Engineer: The target is a zinc finger CHC2-type domain-containing protein from Alphaproteobacteria, and the starting design is a 94-residue minibinder.

Target: MPRFDRSFLDEMLNRASILDVVGRRVTWDKRKSNVARGDMWACCPFHNETTPSFHADDGKGTYHCFGCGVHGNALDFVMAIDNVPFPEAVERLAQDVGMALPERDPDSEAKDDRSQTHDRRIGSGQCRFRASLAQC

Starting design: SKPPLYITVFKDDGEFILNVYLFFDEDISEEEIEEKVEKIEEIPRKRAKKRIKVPPKPGAVFLRFVYPDNKEEVEKAVKALEENGFIEDVYDFS

The two are predicted to dock like this:
Amino acid sequence: MPRFDRSFLDEMLNRASILDVVGRRVTWDKRKSNVARGDMWACCPFHNETTPSFHADDGKGTYHCFGCGVHGNALDFVMAIDNVPFPEAVERLAQDVGMALPERDPDSEAKDDRSQTHDRRIGSGQCRFRASLAQC
Amino acid sequence: SKPPLYITVFKDDGEFILNVYLFFDEDISEEEIEEKVEKIEEIPRKRAKKRIKVPPKPGAVFLRFVYPDNKEEVEKAVKALEENGFIEDVYDFS
């Protein structure tokens, strides 16, 4: 079982505005940005530049720097900007949006009678958790 | 003790983006990092349209692979990485 279920992560990402998450770490360029459309530009926080090539798109929930190529969602941004692994990035983002972290589920191994649809699980090597629930 | 390898997958503008996050211990040499990275990236690079190395931070390597609008190619890459024992966790947001 993955440590974080897909529905928890989806809800967290739905609550987390990419513009708020990124906006704490960058200065938006007022000339190039369009607040009403949620298209915001800044100088990239991952490489040195003086021309704003870093784009955040509120509708997609993603950022993309056309200068250095970084591209991701809010969790990717937290992992990259803070240099932290995924569980810590989830913790930080969950705190930002006011969500409590789920408790670990100790009974996730009982799936023998549910062979009608296969849960495809991608395990962690240490904890035997799977991150993917994308069987649907 | 060893740093985890994490993968995220998301879809943007009709393409699938596979991000690979590698964290290394402070005592590992740059040559050893490059050797491990080369072994790991060989798998997702197969059939990817593009590979982008994100500007590095000390002790970490972040890689990005872009795939066409065919999720099966991404799923094959992830499964192969998992079967070779490289992955700590995968998070698919596509």

How does it sit?

Analyst: The structures and binding effects here are all computed, with nothing measured. The binder lays its strands against the target. Its Thr8, Asn19 and Tyr21 hydrogen-bond to target Asp76, while its Asp12 and Asp13 form salt bridges with target Lys60. Binder Tyr6, Phe23, Tyr91 and Phe93 cover a largely nonpolar surface including target Leu9, Pro85 and Phe86.

Engineer: Would the replacement E88V, in strand 5, cost it grip?

Analyst: No, its predicted grip tightens. Neither glutamate nor valine steadily touches the target, so contacts don't explain the gain, though valine generally suits strands. This becomes the working design.

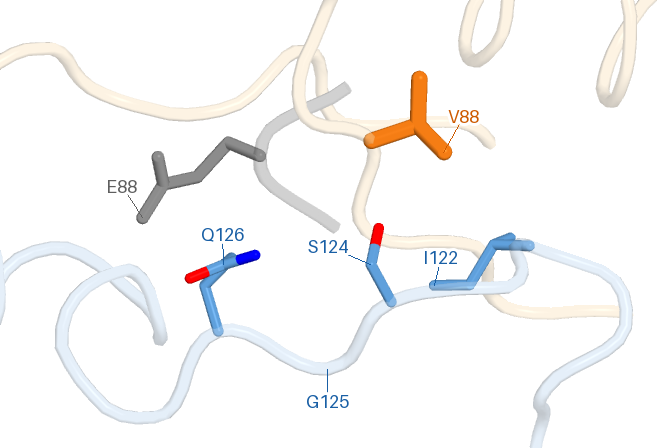
E88V near target Ile122 and Gln126, with the old side chain gray, the new one orange and target residues blue. Here and below, any dashes link polar atoms that lie close in one sampled model; the text follows the consensus of the predictions, so the two can differ.

Engineer: Is the effect of V78P with F93M positive, negative or null?

Analyst: Null, or nearly, by prediction, so neither is kept. Binder position 78, in helix 2, stays off the interface. Met93, in the end loop, gives up phenylalanine's packing on target Leu9, Leu13 and Leu75, but keeps Phe86, reaches Asn73 and bonds to Arg6 through its backbone, which may compensate.

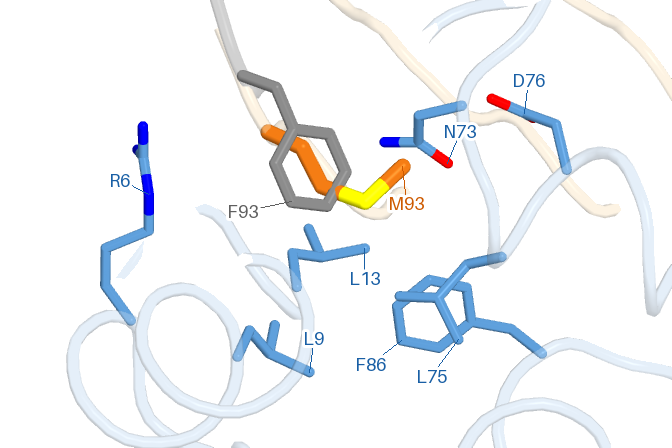
F93M with target Arg6, Leu13, Asn73 and Phe86.

Engineer: Do Y21K and V90S favour binding or disfavour it?

Analyst: They strongly disfavour it in the model, which finds no reliable placement. In strand 2, binder Tyr21 bonds to target Asp76 and rests on Met79, whereas binder Val90 has no steady contact. Lysine may fit poorly, or serine may weaken strand 5. Both are dropped.

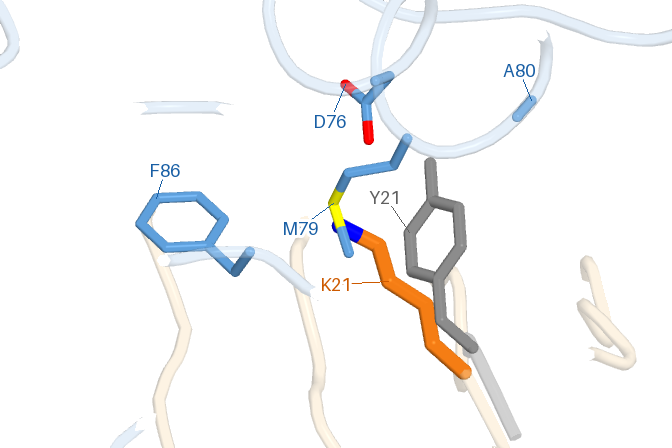
Y21K laid onto the earlier pose, beside target Asp76 and Met79.

Engineer: Would F10S, R64Q and F93E loosen its hold?

Analyst: Yes, the predicted hold is far weaker, again without a dependable pose. The binder gives up Phe10 against target His71 and Gly72, Arg64's hydrogen bonds to Gly69 and His71, and Phe93 against the leucines. A charge on that greasy patch is plausibly costly, but isn't isolated. None is kept.

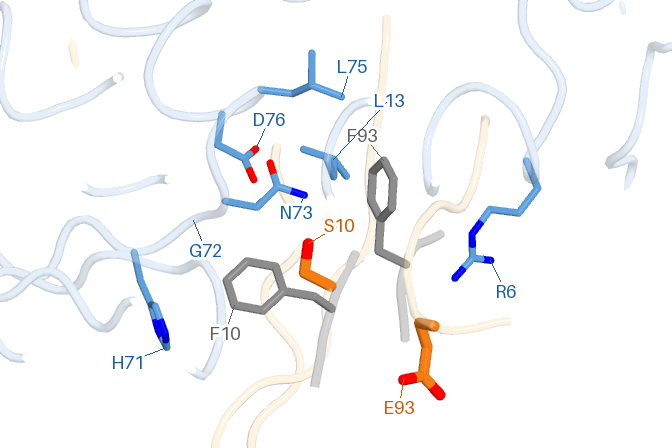
F93E and F10S laid onto the earlier pose, with target Leu13, His71 and Leu75.

Engineer: Which way do R51V and D89E move affinity?

Analyst: Upward, in the prediction, and both join the working design. Binder Asp89, in strand 5, only grazes target Arg130, and neither new residue has a steady contact. Valine may stabilise strand 3, but the interface offers no explanation.

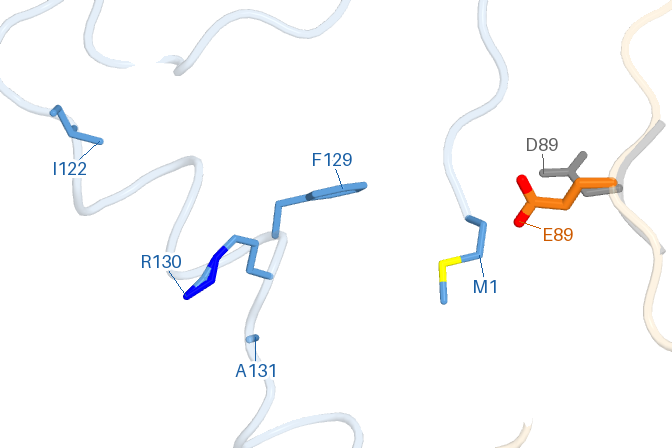
D89E near target Phe129 and Arg130.

Engineer: Do V54E, R64T and S94A help binding or hinder it?

Analyst: They are predicted to help, and all carry forward. Binder Glu54 lies on target Val70, as valine did. Thr64, in strand 4, gives up arginine's hydrogen bonds, and Ala94 merely brushes target Arg6, losing a backbone bond. The pose shifts and binder Lys57 bonds to target Ala80's backbone, which may offset those losses.

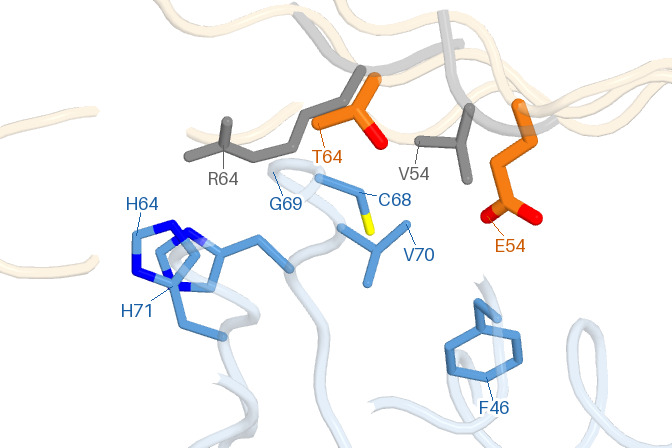
R64T and V54E with target Gly69, Val70 and His71.

Engineer: Would T8N, in strand 1, lose grip?

Analyst: Yes, the modelled grip loosens, so threonine stays. Asparagine still bonds to target Asp76 and touches Phe86, but the pose moves and binder Tyr91 leaves target Leu9. Threonine's branched shape probably suits this strand better.

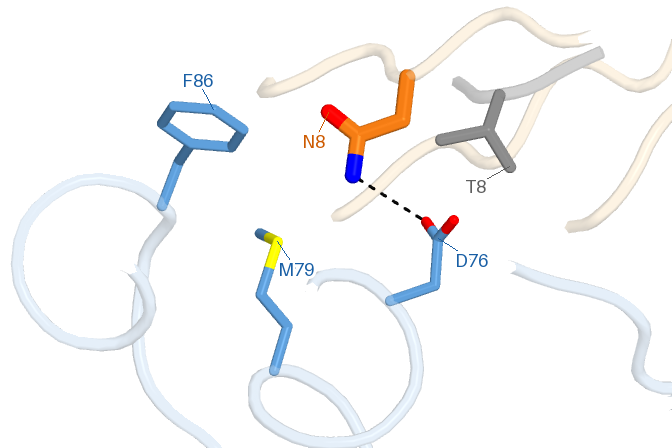
T8N with target Asp76 and Phe86.

Engineer: Is F10T, along the same strand, positive, negative or null?

Analyst: About null, as computed, and it isn't adopted. Threonine trades the ring's packing on target Thr62, His71 and Gly72 for contact with Asn73. An aromatic seems unnecessary here.

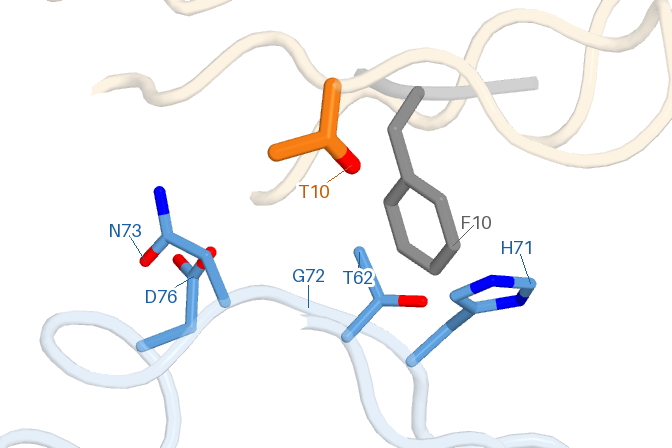
F10T with target Thr62, His71, Gly72 and Asn73.

Engineer: Is binding favoured by F10Y, E89L and Y91F?

Analyst: It is heavily disfavoured in the prediction, and the binder sits differently. Its Tyr10 bonds to target Asp57, its Leu89 meets Phe66, and its Phe91 leaves Phe4, Leu9 and Phe86 for the region around Cys65. These new contacts apparently don't make up for the original fit, and the set is discarded.

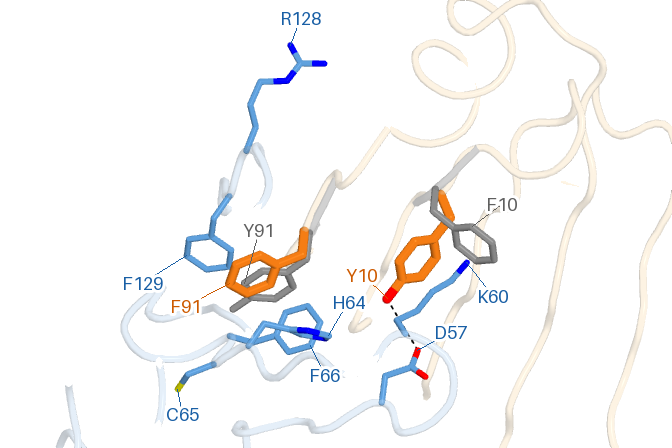
Y91F and F10Y, with the old binder laid onto the new pose, near target Asp57, Lys60 and Phe66.

Engineer: Would F23Y with F93Y weaken the grip?

Analyst: Yes, by a wide predicted margin, so both phenylalanines stay. In strand 2, binder Tyr23 gains a bond to target Val84's backbone but loses Asn83. Binder Tyr93 keeps only Leu13, leaving Leu9, Leu75 and Phe86. Its hydroxyl may suit that nonpolar patch poorly, though either replacement could be responsible.

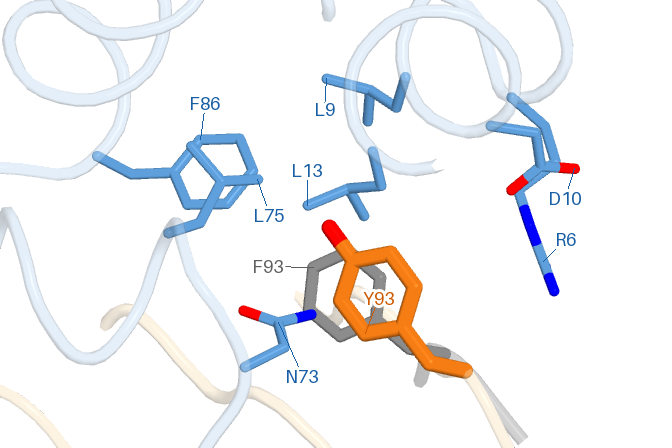
F93Y with target Leu9, Leu13, Leu75 and Phe86.

Engineer: What sign does the effect of F10M with E54M take?

Analyst: Positive, by prediction, and both enter the working design. Binder Met10 keeps target Thr62 and Gly72 but releases His71. Loop residue Met54 spreads from target Val70 onto Phe46 and Ala80. A flexible nonpolar chain plausibly covers that surface better than glutamate, although the pair shares the credit.

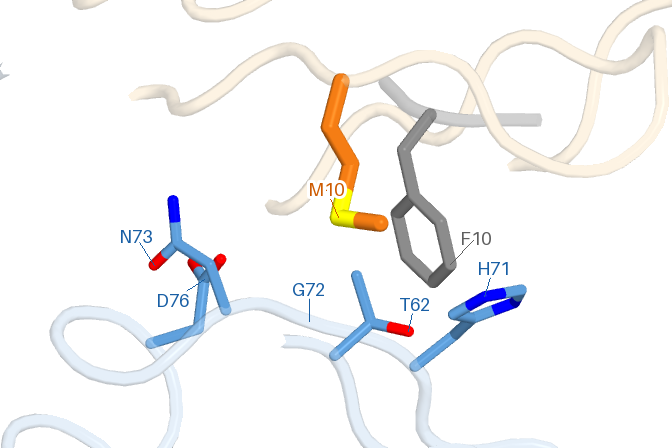
F10M with target Thr62, His71 and Gly72.

Engineer: Do I17M, N19F and E82L work for binding or against it?

Analyst: Sharply against it, in the model, and none is retained. In strand 2, binder Met17 touches target His71 as isoleucine did. Phe19 packs on His71 and Gly72 but cannot make asparagine's hydrogen bonds to Asp76 and the His71 backbone. In helix 2, Leu82 loses a salt bridge to target Arg130. Those polar losses together are a likely cause.

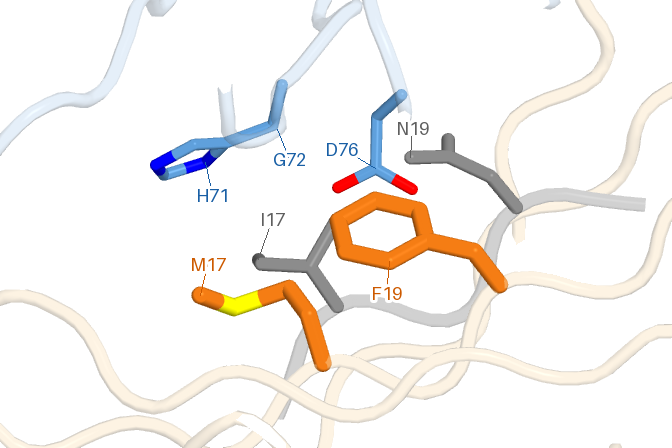
N19F and I17M with target His71, Gly72 and Asp76.

Engineer: Would the binder lose hold with Y21T and V78M?

Analyst: No, its expected hold is about the same, and the working design stands. Binder Thr21 keeps target Met79 but loses the bond to Asp76, while Met78 makes no steady contact. Tyrosine's bond looks dispensable, perhaps because neighbours also engage Asp76.

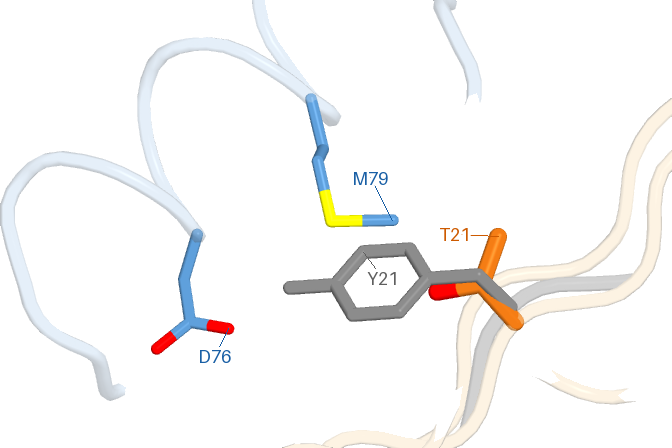
Y21T with target Asp76 and Met79.

Engineer: Are K53G and D92N positive, negative or null together?

Analyst: Negative, as predicted, so both are dropped. Binder Asn92, in strand 5, makes a backbone bond to target Arg6, which aspartate only skims. Position 53 stays out of contact. Glycine might loosen strand 3, or the lost negative charge might matter; the contacts don't settle it.

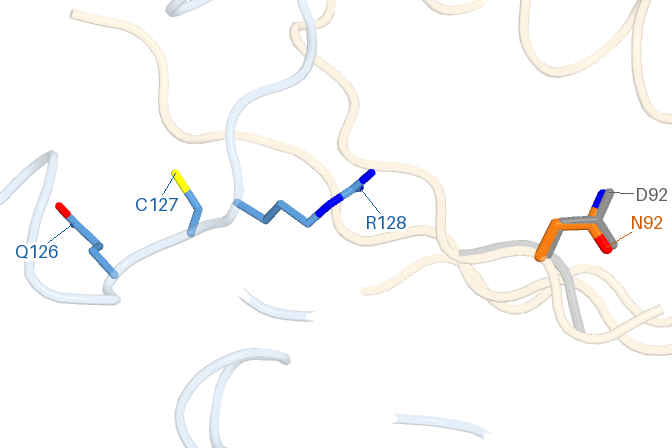
D92N with target Gln126, Cys127 and Arg128.

Engineer: Do M10L, Y21N and V90A favour binding?

Analyst: The prediction leans neither way, and they aren't kept. Binder Leu10 swaps target Thr62 for Asn73, Asn21 scarcely reaches Asp76 and Met79, and Ala90 grazes Pro2. Binder Asn19 loses its Asp76 bond, while Tyr91 gains target Phe4 and Leu9, perhaps balancing the losses.

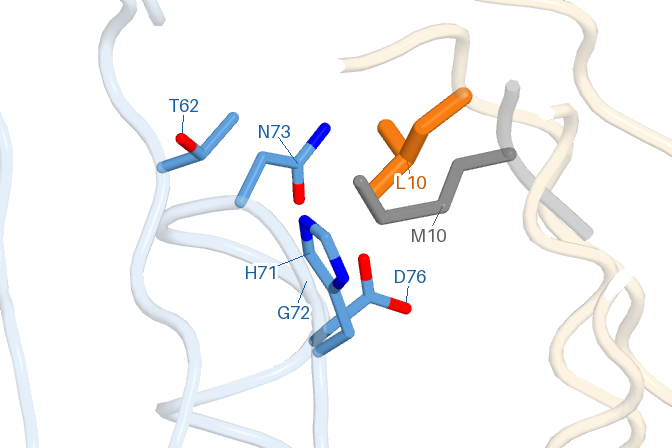
M10L with target Thr62, Gly72 and Asn73.

Engineer: Would I52Q with P55L slacken the grip?

Analyst: Yes, the computed grip slackens, and neither is taken. In strand 3, binder Gln52 adds target Cys68 to isoleucine's Gly69 contact, while Leu55 loses proline's faint touch on Phe46. Binder Met54 and Lys57 both leave target Ala80, suggesting that proline may help shape this loop.

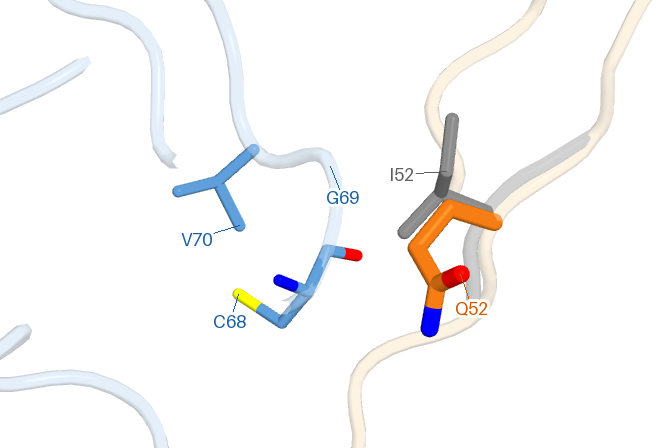
I52Q with target Cys68, Gly69 and Val70.

Engineer: Which design comes out best overall?

Analyst: The one carrying F10M, R51V, V54M, R64T, E88V, D89E and S94A. It is predicted to bind far better than the start, with a confidently modelled interface.

Final design: SKPPLYITVMKDDGEFILNVYLFFDEDISEEEIEEKVEKIEEIPRKRAKKVIKMPPKPGAVFLTFVYPDNKEEVEKAVKALEENGFIVEVYDFA

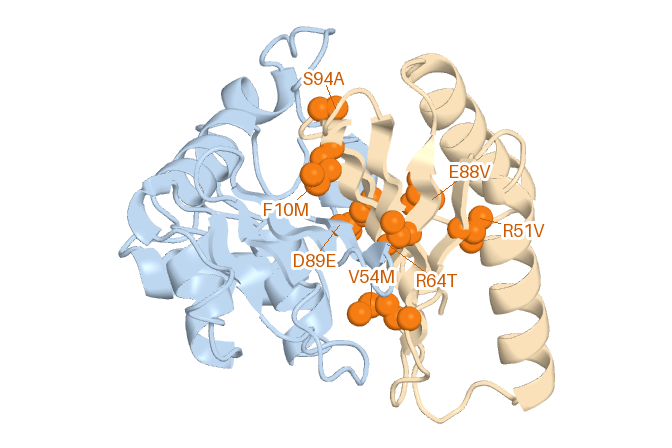
The final complex, with the target pale blue, the binder pale orange and side chains that differ from the start as orange spheres.

Engineer: What does this target want from a binder?

Analyst: The predictions favour a polar centre flanked by nonpolar packing. Binder Thr8 and Asn19 supply hydrogen bonds to target Asp76, and binder Asp12, Asp13 and Glu82 offer acids to target Lys60 and Arg130, though those salt bridges are never tested alone. Binder Tyr6, Phe23, Tyr91 and Phe93 put rings on the surface around target Pro85 and Phe86, and binder Met54 covers target Phe46, Val70 and Ala80. Positions 10 and 21 tolerate some smaller side chains, and position 64 can do without arginine.

The predictions argue against asparagine at binder position 8. Less certainly, since these come in combinations, they discourage glutamate or tyrosine at 93, phenylalanine at 19, lysine at 21, and disturbing the stretch from Ile52 to Pro55 with glycine or the loss of proline.